A minibinder against a PadR family transcriptional regulator

Target sequence: MTGKSKKGQAYRYAPAFILLFLSTENMYGAALYNKMQMEIPFCHADGAVVYRTLQDLEEEGSVKSYWDTIAPGPAKKWYQITERGLERLEEYREEIEARKKNLEFFLDSLEKIPGRPFIKK

Starting binder: MIERAKEFLEKNYGKDDYGLVFIIMMLYEEGYAAGMSEETQKRLLEVIMEFEKEGKLSEKDREFLLELLEKILEAEEQ

All structures and binding effects described here were computed predictions, not measurements.

The first candidate, D16E/A33T, was predicted to be harmful and was dropped. Binder loop residue D16 had grazed target A48 and R52, whereas the longer glutamate lay near target D46, a possible source of repulsion. Binder position 33 made no lasting contact in either form, and binder L45 lost its packing against target A75.

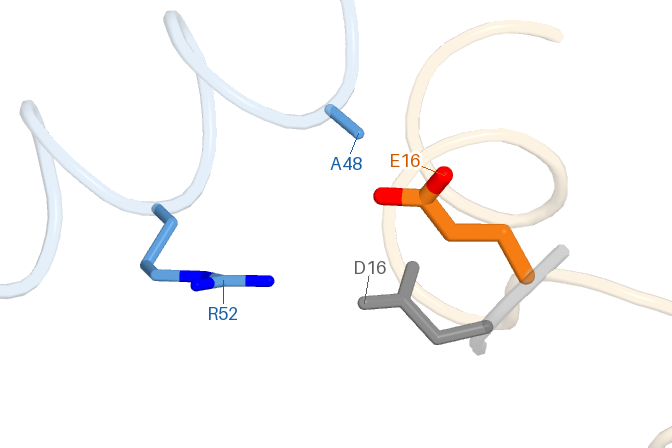
D16E beside target A48 and R52, with the old side chain gray, the new one orange and target residues blue. Throughout, dashed lines are the polar contacts of just the one model drawn; the text counts only contacts that most of the models share.

With D16E/M26V/G55K, computed binding went up, and this candidate became the running best. In a binder loop, K55 formed a hydrogen bond to target Q55 and a salt bridge with target E59, where glycine had made no steady contact. In helix 2, the smaller V26 kept target A30 but gave up Y33, while binder E16 now rested against target A48. The new polar contacts may have contributed, but no mutation was tested alone.

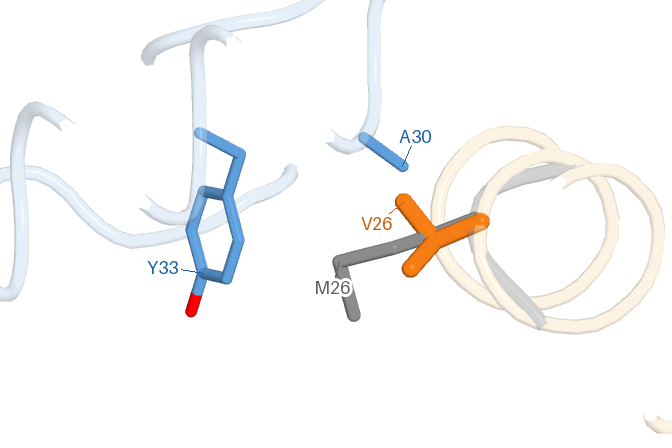
M26V with target A30 and Y33.

E7K/D17E/M49K improved predicted binding and was carried forward. Binder positions 7 and 17 had no stable target partner before or after. In helix 3, K49 lay against target W67 as methionine had, which the hydrocarbon stem of lysine allows. These contacts did not explain the gain.

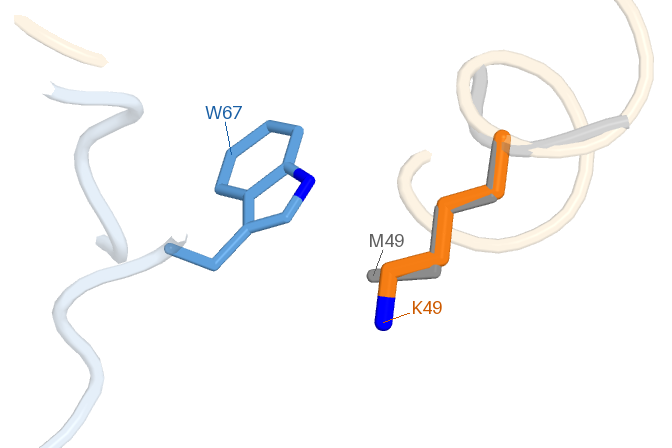
M49K next to target W67.

E30S/K55F was predicted to be very harmful. In the running best, binder E30 had touched target A30 and hydrogen-bonded to N34, while binder K55 had paired with target Q55 and E59. Serine has less reach than glutamate, and phenylalanine cannot replace the polar bonds of lysine. The candidate could not be placed reliably on the target, so these explanations remained tentative.

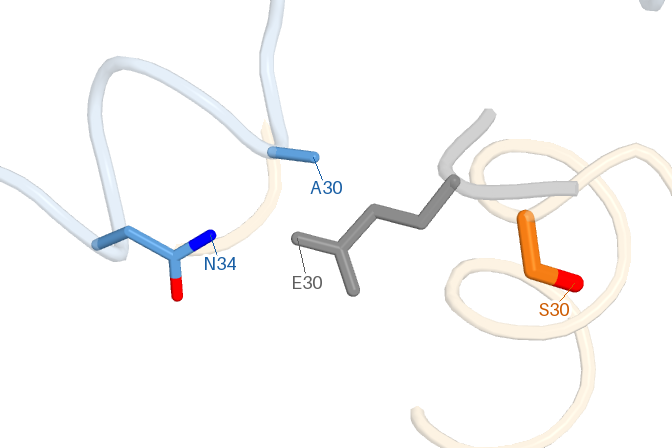
E30S overlaid on the earlier design's pose, near target A30 and N34.

Computed binding fell sharply with Y18K/F22R/E52Q, and no dependable binding arrangement emerged. Binder Y18 had covered target A48, Y51 and R52, and binder F22 had sat among target G29, Y33, G47 and Y51. Binder E52 had hydrogen-bonded to target Y51 and formed a salt bridge with K77. Exchanging the rings for positive side chains probably suited this largely uncharged patch poorly, and glutamine lacked the charge for the salt bridge.

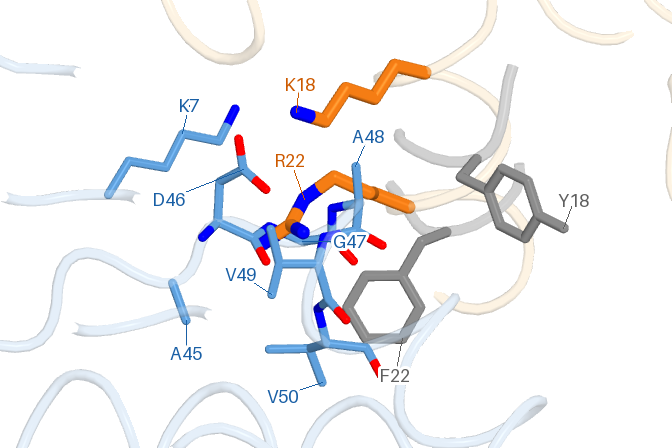
F22R and Y18K superimposed on the earlier pose, with target residues including D46, G47, A48 and V50.

For K49L/K55P, predicted binding was greatly reduced. Binder L49 still met target W67, but P55 lost the lysine's bonds to target Q55 and E59. That loss need not have been the cause: proline also restricts the backbone and may have strained the loop, and an effect of the leucine could not be excluded.

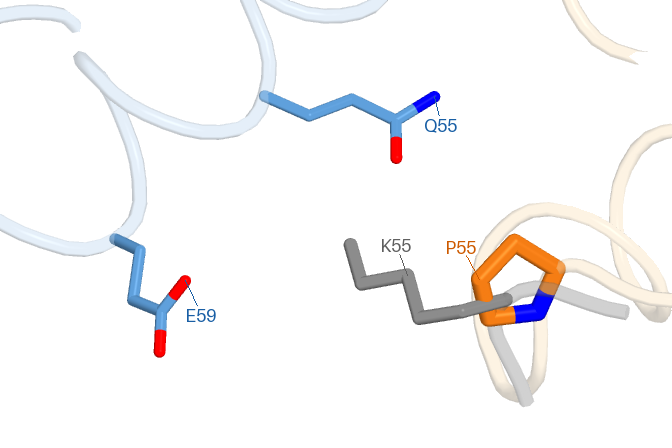
K55P with target Q55 and E59.

I24V/A34P was predicted to be helpful and became the running best. Neither binder position, 24 in helix 2 or 34 in the following loop, engaged the target before or after. Elsewhere, binder E30 gained a hydrogen bond to target Y28, and binder M25 lost contact with target K77. The benefit may have come indirectly, through helix packing or a stiffer loop.

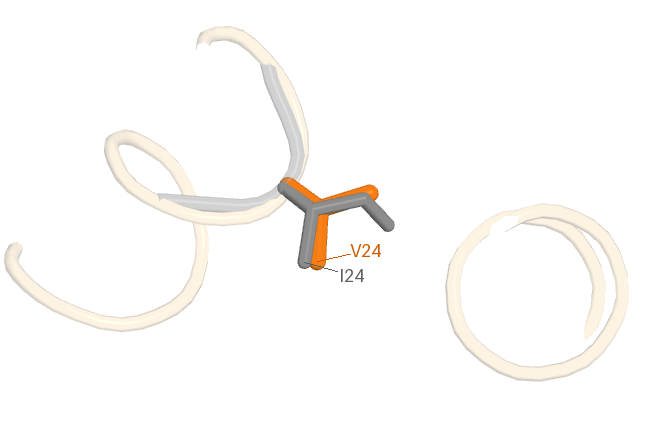
I24V, with no target residue near enough to be drawn.

E29R/F51E sent computed binding far down and left the binder's placement uncertain. Binder E29 had lain against target Y28 and K76 and hydrogen-bonded to the backbone of A30 and K77. A carboxylate can accept bonds from backbone NH groups, a role the arginine side chain cannot fill. The other mutation put a charge where binder F51 had stacked against target Y51, so either could have been responsible.

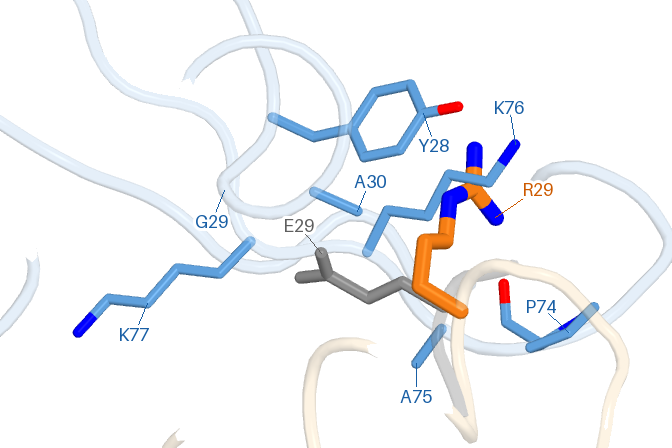
E29R laid onto the earlier pose, among target Y28, A30, K76 and K77.

Predicted binding was much reduced by F22S/Y28M/F51W. Binder S22 retained target G47 and Y51 but no longer reached G29, Y33 or V50. Binder M28 still touched target A75, but lost the tyrosine's packing on target P74 and its hydrogen bond to the A75 backbone. Binder W51 stayed against target Y51, while binder M1 left target Y33. Thinner packing along helix 2 was a plausible cause.

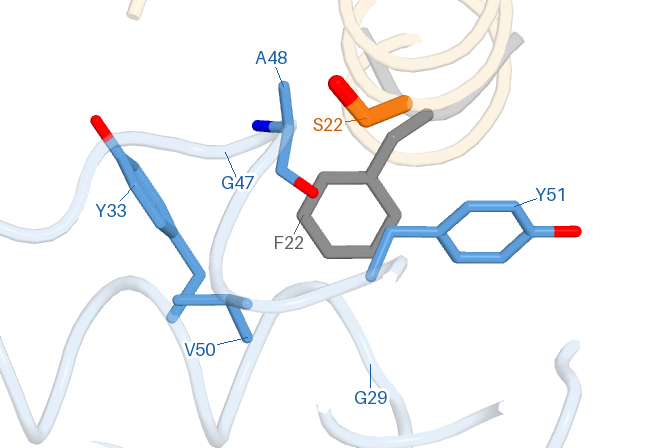
F22S with target G29, Y33, G47, V50 and Y51.

The candidate L45M/K49R/F51M was predicted to be harmful. Binder M45 preserved the contacts with target W67 and A75, but binder R49 came away from W67 and binder M51 from target Y51. Binder K55 also lost its polar bonds, although binder E52 gained contact with target Q55. Together these changes suggested that the end of helix 3 sat less snugly.

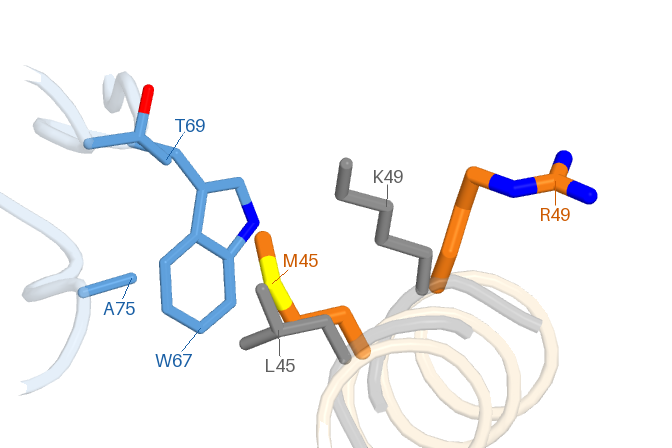
L45M and K49R near target W67, T69 and A75.

With F22L/F51Y, computed binding dropped steeply, and the complex could not be modelled with confidence. Leucine kept binder position 22 hydrophobic but lacked the broad ring that had spanned target Y33 and Y51. Tyrosine added a hydroxyl to the binder ring at position 51, which had leaned on target Y51. Shape therefore seemed to matter at one or both sites, even for conservative mutations.

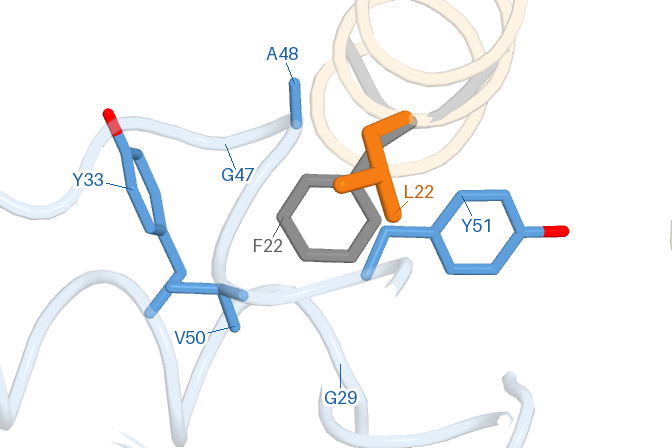
F22L placed on the earlier pose, with target G29, Y33, G47, V50 and Y51.

G19Y/E52L/K55E was predicted to be strongly harmful, and gave no trustworthy complex. Binder G19 had just brushed target A48, perhaps leaving little room for a ring. Leucine could not reproduce the polar bonds of binder E52 to target Y51 and K77, and binder E55 would have faced the like charge of target E59. Any of these could have contributed.

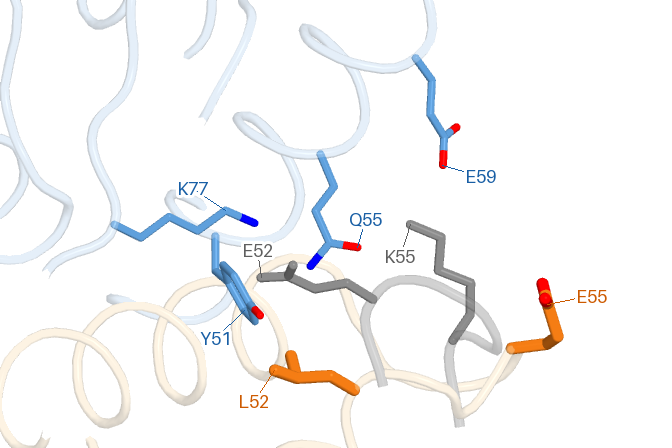
E52L and K55E overlaid on the earlier pose, with target Y51, Q55, E59 and K77.

R4W/E30F greatly reduced predicted binding, again without a reliable placement. Binder R4, in helix 1, had lain along target Y33 and Q37, and binder E30 had touched target A30 and hydrogen-bonded to target Y28. Bulky rings may have fitted poorly where flexible, charged side chains had been, and phenylalanine could not keep that hydrogen bond.

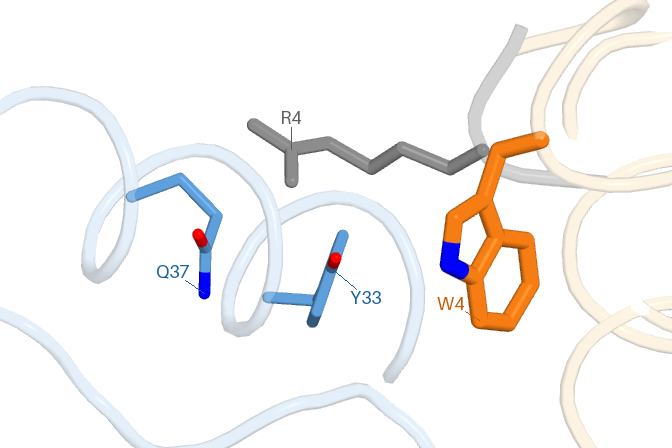
R4W beside target Y33 and Q37.

Computed binding went far down with E16A/F22W/E30R. Binder W22 kept most of the phenylalanine's neighbours but lost target V50. Binder R30 only skimmed target A30 and N34, without the bond to target Y28, and binder A16 made no steady contact. Binder M1, R4 and Y18 also parted from target Y33, Q37 and A48, respectively, suggesting that the larger side chains had shifted the binder.

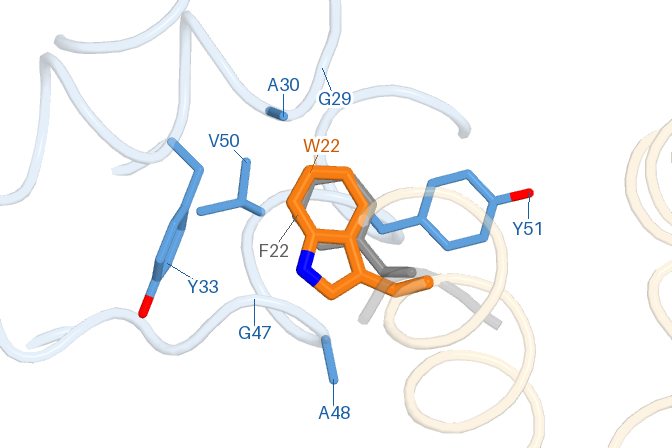
F22W among target G29, Y33, G47, V50 and Y51.

G19A/V26M/K55G was predicted to be very harmful. Binder M26 regained target Y33, but binder M1 and R4 lost that ring, and R4 also left target Q37. Binder G55 gave up the bonds to target Q55 and E59. Binder A19 only grazed target A48, as glycine had, so any cost of its added methyl group was not evident from its own contacts.

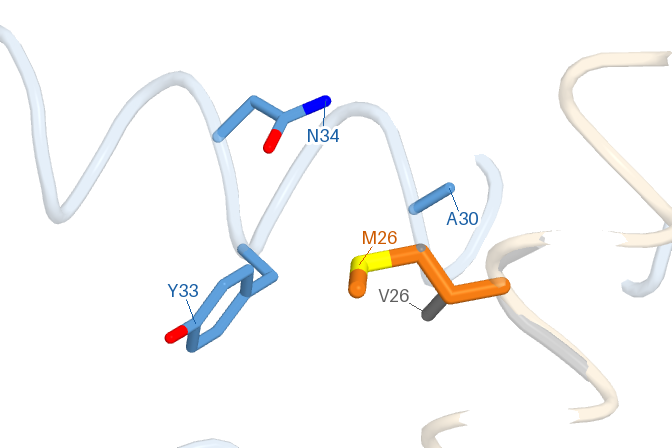
V26M with target A30, Y33 and N34.

For M1Q/F22H/E30D, predicted binding was sharply reduced. Binder Q1 and D30 both hydrogen-bonded to target N34, replacing the contacts of binder M1 with target Y33 and of binder E30 with target Y28 and A30. The smaller, more polar H22 lost target G29 and V50, and binder K55 lost its bond to target Q55. New contacts here and elsewhere apparently did not make up for those surrendered.

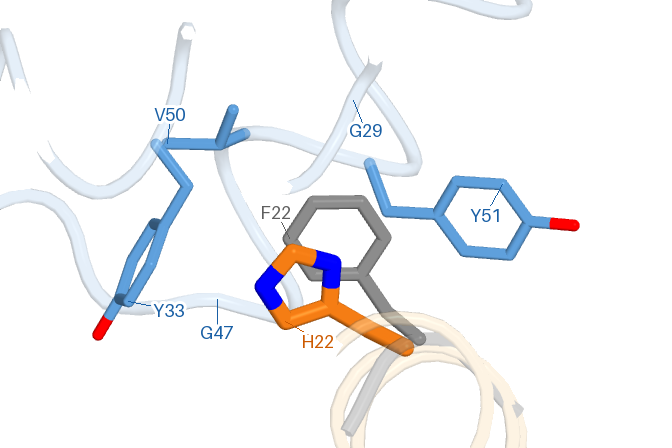
F22H with target G29, Y33, G47, V50 and Y51.

V26M/K49M/K55G was predicted to be harmless, leaving computed binding about unchanged, and the running best was retained. Binder M26 reached target Y33 as well as A30, binder M49 held target W67, and binder E30 gained packing on target Y28. Binder G55 lost the bonds to target Q55 and E59, which were thus dispensable in this setting. The contrast with G19A/V26M/K55G pointed to G19A as the likely liability there, although the two candidates also differed at position 49.

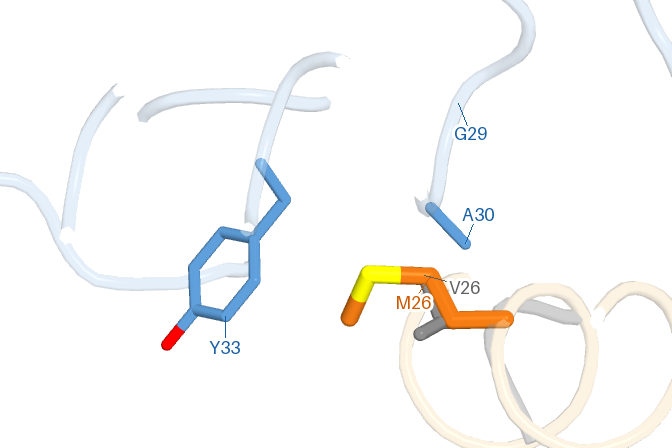
V26M beside target G29, A30 and Y33.

The best design overall was the one reached with I24V/A34P, carrying E7K/D16E/D17E/I24V/M26V/A34P/M49K/G55K relative to the start. Its predicted binding was greatly improved over the starting binder, and its interface was modelled with confidence.

Final binder: MIERAKKFLEKNYGKEEYGLVFIVMVLYEEGYAPGMSEETQKRLLEVIKEFEKEKKLSEKDREFLLELLEKILEAEEQ

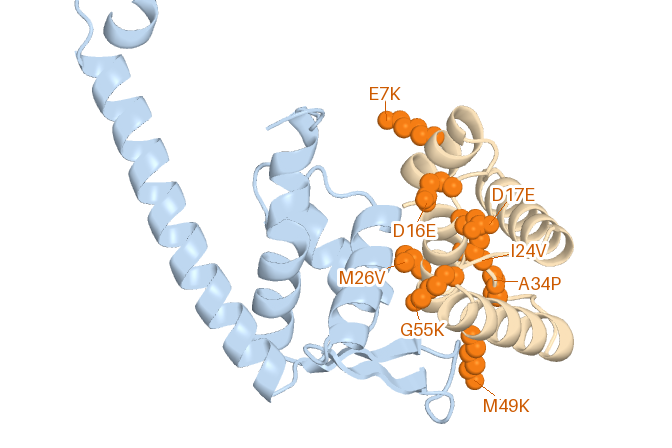
The final complex, with the target pale blue, the binder pale orange and side chains that differ from the start as orange spheres.

The predictions favored a binder whose helices 2 and 3 covered the target's aromatic residues. Binder Y18, V21, F22, M25 and F51 surrounded target Y51, binder M25, L45, I48 and a lysine or methionine at 49 covered target W67, and binder Y28 lay on target P74 and A75. Phenylalanine appeared best suited to position 22, since every candidate replacing it fared far worse, though always with other mutations present. Around this core, the favored binder groups were glutamates: E29 for the target backbone at A30 and K77, E30 for target Y28, and E52 for target Y51 and K77. Binder M1 and R4 added cover on target Y33.

At the edge, binder K55 complemented target Q55 and E59, although glycine was tolerated in one combination. The predictions favored keeping glycine at binder position 19, and disfavored candidates that altered the interface rings, replaced those glutamates, or put proline, phenylalanine or glutamate at 55. Every computed gain left the aromatic and acidic anchors intact and came with changes at the rim of the interface or away from it.